# Redesigning a nanobody against TusB

TusB is a small subunit of a sulfurtransferase complex in Gammaproteobacteria. The site considered here spans helices, strands and loops, and the binder is a 120-residue nanobody.

Target sequence: MDNATLHLVQQSASASSALRDCLASCQPADPIVLMHDAVYAALYKPADNEFYALRPDLEERGLLDRIDKAIHVIDYPDLVALSDRYRHNLSWF

Starting nanobody: QVQLQESGGGLVQAGGSLRLSCAASGSTSSILIMGWYRQAPGKEREFVAGIDSDGSTSYADSVKGRFTISRDNDTVYLQMNSLKPEDTAVYYCAALGTLSGSSGYTKTYWGQGTQVTVSS

A model of the two together, with the target as the first chain:
Amino acid sequence: MDNATLHLVQQSASASSALRDCLASCQPADPIVLMHDAVYAALYKPADNEFYALRPDLEERGLLDRIDKAIHVIDYPDLVALSDRYRHNLSWF
Amino acid sequence: QVQLQESGGGLVQAGGSLRLSCAASGSTSSILIMGWYRQAPGKEREFVAGIDSDGSTSYADSVKGRFTISRDNDTVYLQMNSLKPEDTAVYYCAALGTLSGSSGYTKTYWGQGTQVTVSS
């Protein structure tokens, strides 16, 4: 069990402050998962944290071939595994 | 907390159909993803299908075109068509949701499982 916090961000930077608040609060070792409209942030890597983006959300938005290569593309079972790996999970919406 | 109850399993002949249901109940929370996993005897639990709160879906390659996941509020369904003996397994419902009373904290919940047996 990892003691870093897994952050799940669900809205684009243009729609809310969720990503900004997440980045202001997270620690360098905290992984960040981009979901729903937040996957638009996968076009560039906004911080040095490990970033994950959901494949279904990327595919629906036509982004899969355009994301930053440093961002890990994952599916739902990978997200469940990440959620179990990290002791603390926070959602930002 | 969220509690998950599966139903709809049973014995069916190859080529047949079953519809699984999973009802989520308990403390109010935001459920981000619901899905189905399965585990055959002596094998690891594997992903079958998932659906998020926006209706986006994902399927394991082995079930694409035969299984359909859908969601109505806090109940998720798995329509299983063209069943094969290799689909025999215990099917588990899973949900990724925010804990009631916890600002933003998220956890995965698992059901008890329902047996699906496909005879040749």
């Amino acid at each position: 069990m990892d003691n870093a916090t897994l952050h799940l961000v669900q809205q684009s930077a243009s729609a809310s402050s969720a990503l900004r608040d997440c980045l202001a609060s997270c620690q360098p070792a905290d992984p960040i998962v981009l979901m729903h409209d937040a996957v638009y942030a996968a076009l560039y890597k906004p911080a040095d944290n490990e970033f994950y983006a959901l494949r279904p959300d990327l595919e629906e938005r036509g982004l899969l071939d355009r994301i930053d290569k440093a961002i890990h593309v994952i599916d739902y079972p990978d997200l469940v595994a990440l959620s179990d790996r990290y002791r603390h999970n926070l959602s930002w919406f | 907390q969220v509690q998950l109850q599966e139903s709809g399993g049973g014995l069916v002949q190859a080529g047949g159909s079953l519809r699984l249901s999973c009802a989520a109940s308990g403390s109010t929370s935001s459920i981000l993803i619901m899905g189905w996993y399965r585990q055959a005897p002596g094998k690891e639990r594997e992903f079958v299908a998932g659906i998020d709160s926006d209706g986006s879906t994902s399927y394991a390659d082995s079930v694409k075109g035969r299984f359909t996941i859908s969601r109505d509020n806090d109940t998720v369904y798995l329509q299983m068509n063209s069943l094969k003996p290799e689909d025999t397994a215990v099917y588990y419902c899973a949900a990724l949701g925010t804990l009631s009373g916890s600002s933003g904290y998220t956890k995965t919940y698992w059901g008890q499982g329902t047996q699906v047996t496909v005879s040749s």

Numbering runs sequentially along each chain, with no antibody scheme. Initially, the nanobody's I33, F47, D52 and S58 gather around target Y76, while G104 and T106 in CDR3 pair backbone to backbone with target S91 and N89. All structures and binding outcomes here are computational predictions and have not been measured.

Each design modifies the best one so far, called the template.

## I33T

True or false: I33T strengthens binding to the target?

Prediction: False; modelled binding gets far weaker.

In the template, I33 of CDR1 rests against target Y76. With threonine, the nanobody cannot be placed reliably on TusB. A smaller, more polar side chain probably covers the aromatic ring poorly. I33 stays.

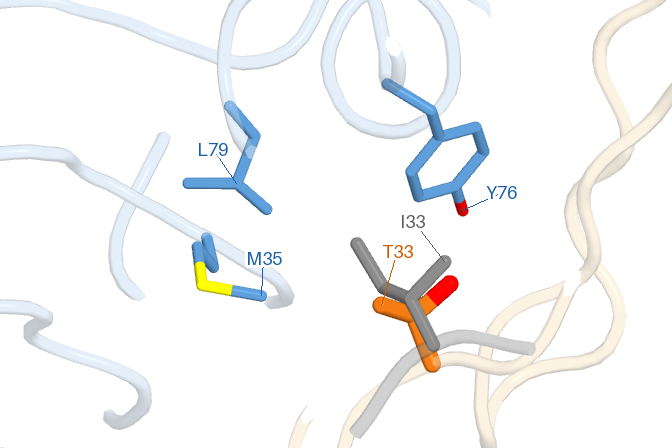
I33T beside target M35, Y76 and L79, with the old side chain gray, the new one orange and target residues blue. In every panel, a dashed line is a polar contact in that particular model; some don't hold up in repeat predictions, and the text doesn't count them.

## D52V

Does D52V make a better, worse or equivalent binder?

Prediction: A far worse binder.

D52 in CDR2 touches target Y76 and sits near target D57, another negative charge. Removing that repulsion might seem helpful, yet valine yields no dependable binding geometry. The position may need a polar side chain, and the template keeps its aspartate.

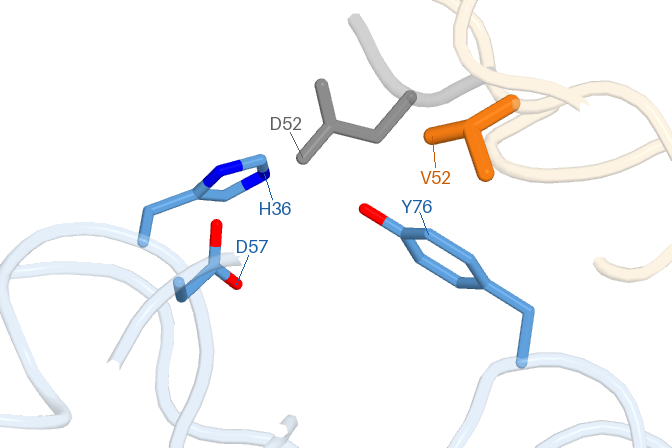
D52V with target H36, D57 and Y76.

## S58D

What is the verdict on S58D?

Prediction: Neutral.

Serine and aspartate at this CDR2 position both lie against target Y76. Aspartate brings a negative charge near target D75, while the nanobody's W110 picks up contact with target V80. These effects may offset each other, and the replacement is not kept.

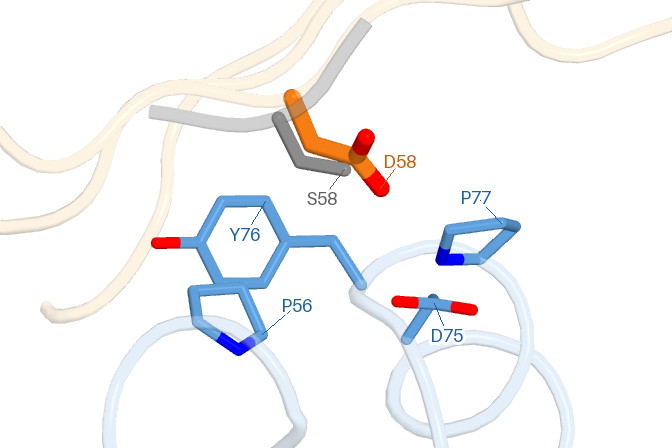
S58D with target P56, D75, Y76 and P77.

## D52F

Is binding better after D52F, or not?

Prediction: No, it is expected to be far worse.

Phenylalanine could in principle stack on target Y76, which the nanobody's D52 touches, but no convincing complex emerges. Bulk alone is an unlikely explanation, since the smaller valine also fails. The template is unchanged.

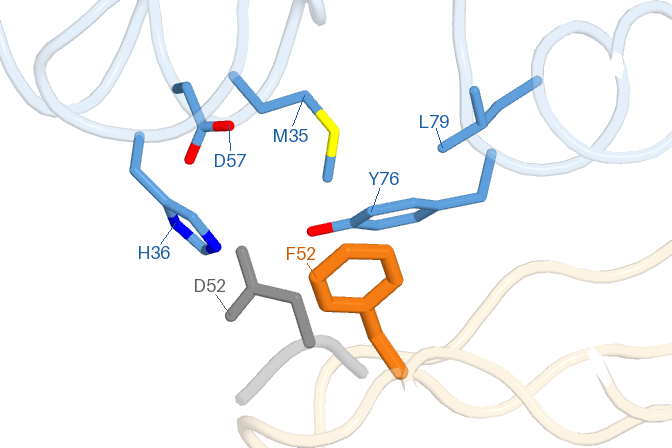
D52F with target M35, H36, D57, Y76 and L79.

## D52P

Does D52P lose or gain affinity relative to the template?

Prediction: It loses a great deal of predicted affinity.

Proline also removes the charge near target D57, and it constrains the CDR2 backbone. Again the nanobody's placement is uncertain. Valine, phenylalanine and proline all lack aspartate's polar group, which suggests that this group matters. D52 stays.

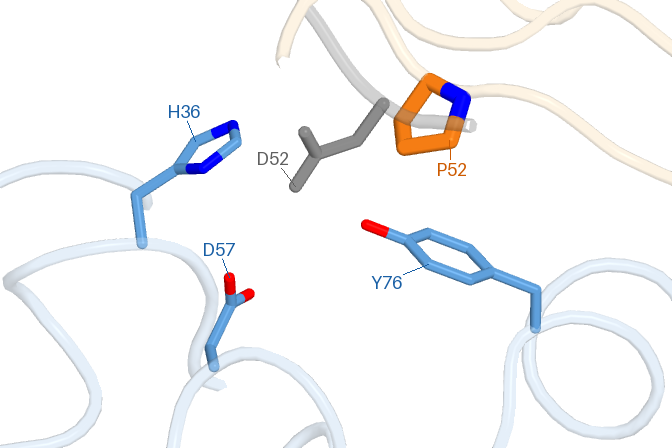
D52P with target H36, D57 and Y76.

## L32S

True or false: L32S strengthens binding?

Prediction: True, computed binding improves greatly.

L32 in CDR1 leans on target Q10, whereas serine only grazes Q10, M35 and H36. Elsewhere, the nanobody's D52 trades its contact with target Y76 for a hydrogen bond to H36. In CDR3, T98 meets target F93 and L96 eases away from target L79. The smaller residue may let the loops settle differently. L32S joins the template.

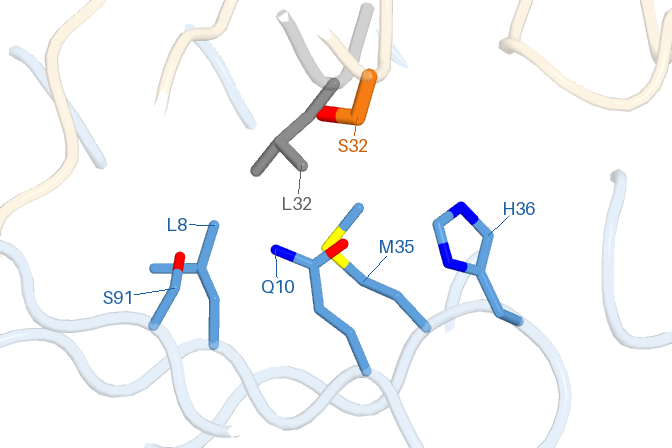
L32S with target L8, Q10, M35, H36 and S91.

## I33W

Is the I33W design better, worse or equivalent?

Prediction: Far worse.

The nanobody's I33 now sits against target M35 and Y76. Tryptophan leaves no trustworthy bound arrangement, plausibly because it is too large. Together with I33T, this points to a need for a medium-sized hydrophobic residue, and I33 is retained.

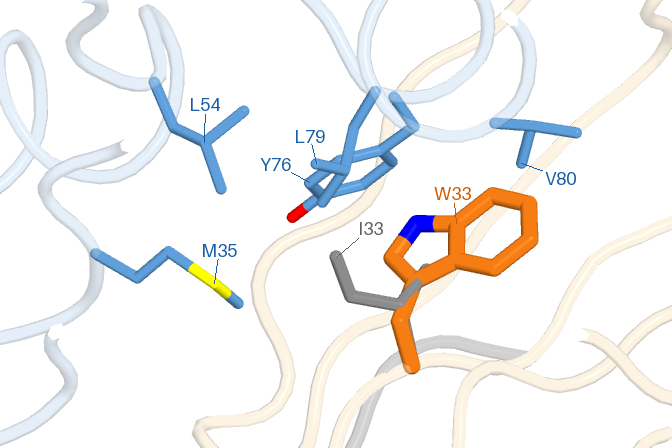
I33W laid onto the earlier design's pose, with target M35, L54, Y76, L79 and V80.

## G104E

What is the verdict on G104E?

Prediction: Strongly detrimental.

G104 in CDR3 makes a backbone hydrogen bond with target S91. With glutamate, the complex cannot be modelled with confidence. Pairing with this target strand may depend on glycine's small size or backbone freedom, so the template keeps it.

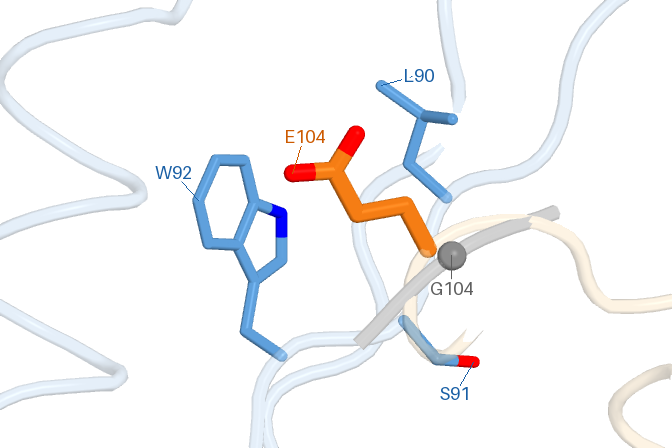
G104E with target L90, S91 and W92.

## L96D

Is binding better after L96D, or not?

Prediction: No, modelled binding is much worse.

L96 in CDR3 only brushes target L8, M35 and L79, but all are hydrophobic. Aspartate gives no reliable docking, perhaps because burying a charge among them is costly. The replacement is dropped.

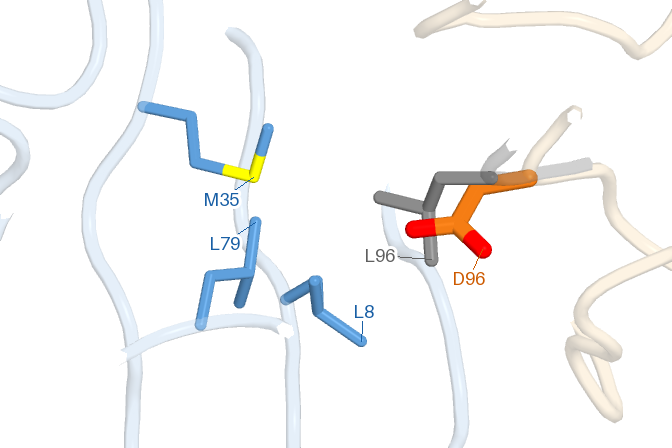
L96D with target L8, M35 and L79.

## S30M

Does S30M lose or gain affinity?

Prediction: It gains predicted affinity.

S30 in CDR1 hardly reaches target F93, while methionine settles against it. A longer, flexible, nonpolar side chain suits an aromatic ring, which likely explains the gain. The template now carries S30M/L32S.

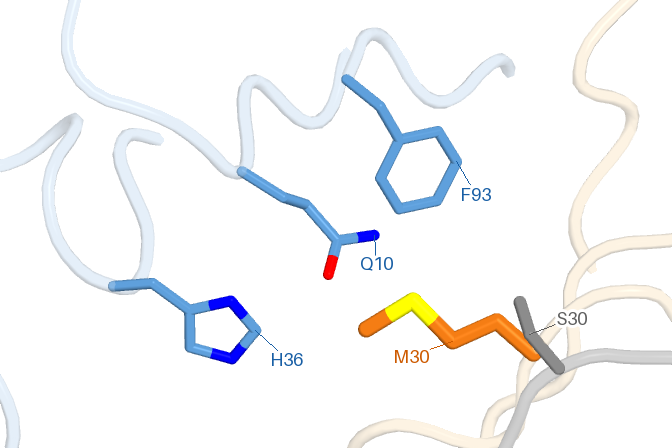
S30M with target Q10, H36 and F93.

## L96F

True or false: L96F strengthens binding?

Prediction: False; computed binding gets much weaker.

In the current template, L96 contacts target L8. Phenylalanine keeps that contact and reaches L79 and S83 too, while the hydrogen bond to target H36 passes from the nanobody's D52 to D54. The larger ring may push the interface out of position despite touching more of TusB. L96 stays.

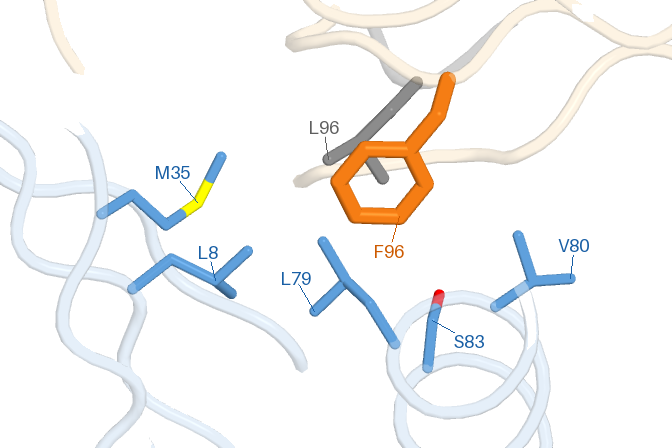
L96F with target L8, M35, L79, V80 and S83.

## G104P

Does G104P make a better, worse or equivalent binder?

Prediction: A much worse binder.

Proline preserves the backbone hydrogen bond with target S91 and also presses against that residue. The nanobody's L96 gains contact with target L79, but D52 loses its bond to target H36. As with glutamate, the loop may be unable to replace glycine without shifting. G104 remains.

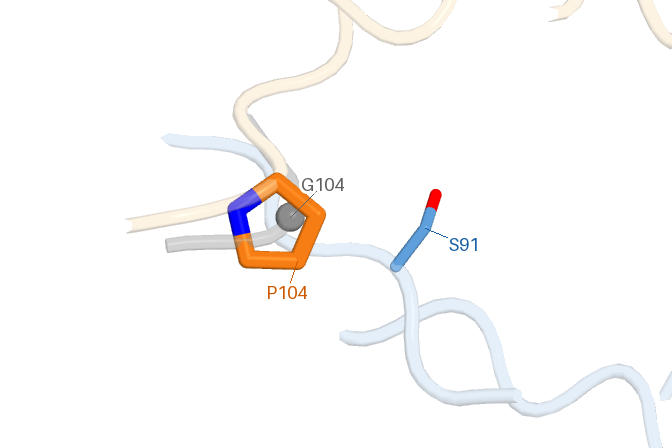
G104P with target S91.

## S53I

What is the verdict on S53I?

Prediction: Neutral.

Whether serine or isoleucine, this CDR2 residue just skims target H36. The added hydrophobic surface apparently finds little to cover, and the template is unchanged.

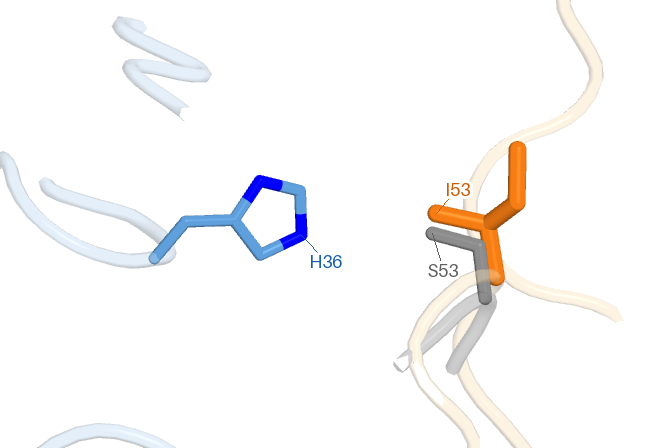
S53I with target H36.

## D54V

Is binding better after D54V, or not?

Prediction: No, it is expected to be far worse.

D54 in CDR2 lies near the target's acidic D57 and E60. Valine removes that like-charge pairing but finds no lasting contact of its own. The nanobody's D52 loses its bond to target H36 and T98 leaves target F93, although L96 gains target L79. Aspartate may help hold the loop in place, and it is retained.

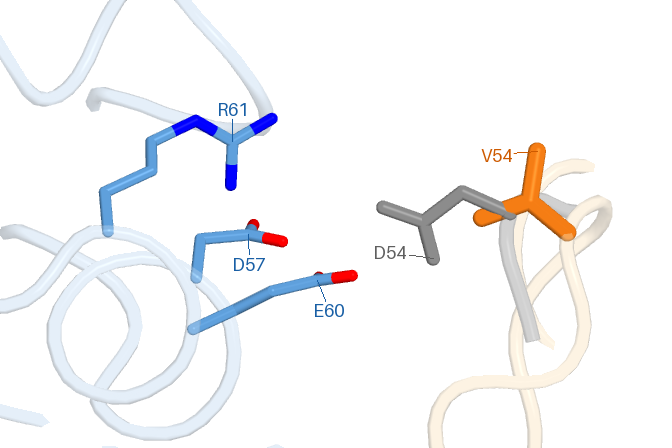
D54V with target D57, E60 and R61.

## T98V

Does T98V lose or gain affinity?

Prediction: It loses modelled affinity.

T98 in CDR3 hydrogen-bonds to target S91 and lies against F93. Valine has nearly the same shape and keeps the F93 contact, but lacks the hydroxyl. The missing bond is the likely cost, even though the nanobody's L96 gains contact with target L79. T98 stays.

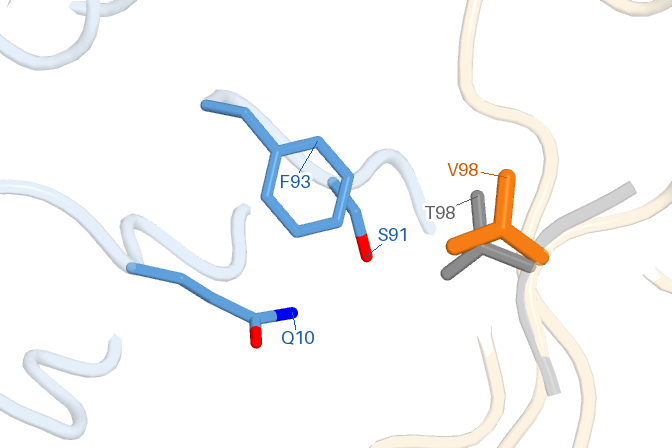
T98V with target Q10, S91 and F93.

## T108Y

True or false: T108Y strengthens binding?

Prediction: True, computed binding improves.

T108 in CDR3 touches target V80 and hydrogen-bonds to S83. Tyrosine gives up that bond but spreads across L79, V80 and S83, and this broader coverage of the helix probably helps. Elsewhere, the nanobody's D54 forms a salt bridge with target R61, S56 meets target P56, and L96 meets target M35. T108Y is kept.

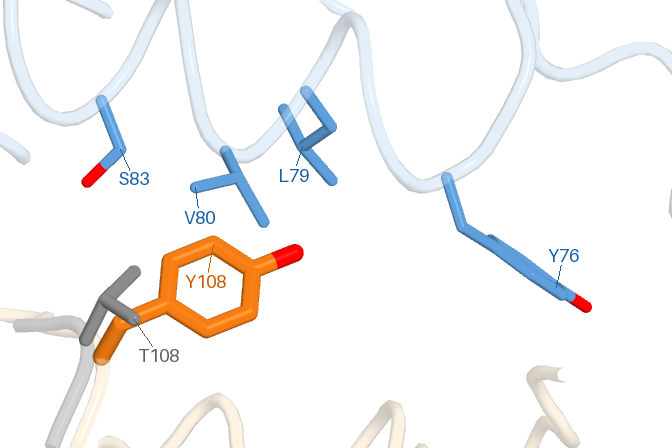
T108Y with target Y76, L79, V80 and S83.

## The final design

The best design overall is S30M/L32S/T108Y. It is predicted to bind far better than the starting nanobody, with a confidently modelled interface.

Final sequence: QVQLQESGGGLVQAGGSLRLSCAASGSTSMISIMGWYRQAPGKEREFVAGIDSDGSTSYADSVKGRFTISRDNDTVYLQMNSLKPEDTAVYYCAALGTLSGSSGYTKYYWGQGTQVTVSS

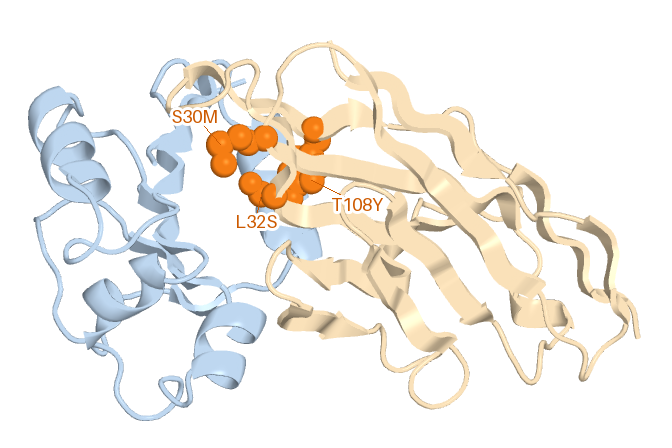
The final complex, with TusB pale blue, the nanobody pale orange and the side chains of M30, S32 and Y108 as orange spheres.

## What TusB wants from a binder

The predictions favor well-fitted hydrophobic coverage. The nanobody's I33, Y37 and F47 cover target Y76 and P77, while L96 sits against target L8 and M35. Larger side chains help at binder position 30, where methionine reaches target F93, and at 108, where tyrosine lies along the helix around target V80. At binder position 32, small, polar serine is preferred to leucine, and it ends up hydrogen-bonded to target Q10.

They also favor specific polar contacts. In CDR3, G104 and T106 pair with the target strand, and the T98 hydroxyl bonds to target S91. In CDR2, D52 bonds to target H36 and D54 pairs with target R61, despite the acidic residues nearby.

The replacements to avoid, on these predictions, are nonpolar residues at binder positions 52, 54 and 98, threonine or tryptophan at 33, aspartate or phenylalanine at 96, and glutamate or proline at 104.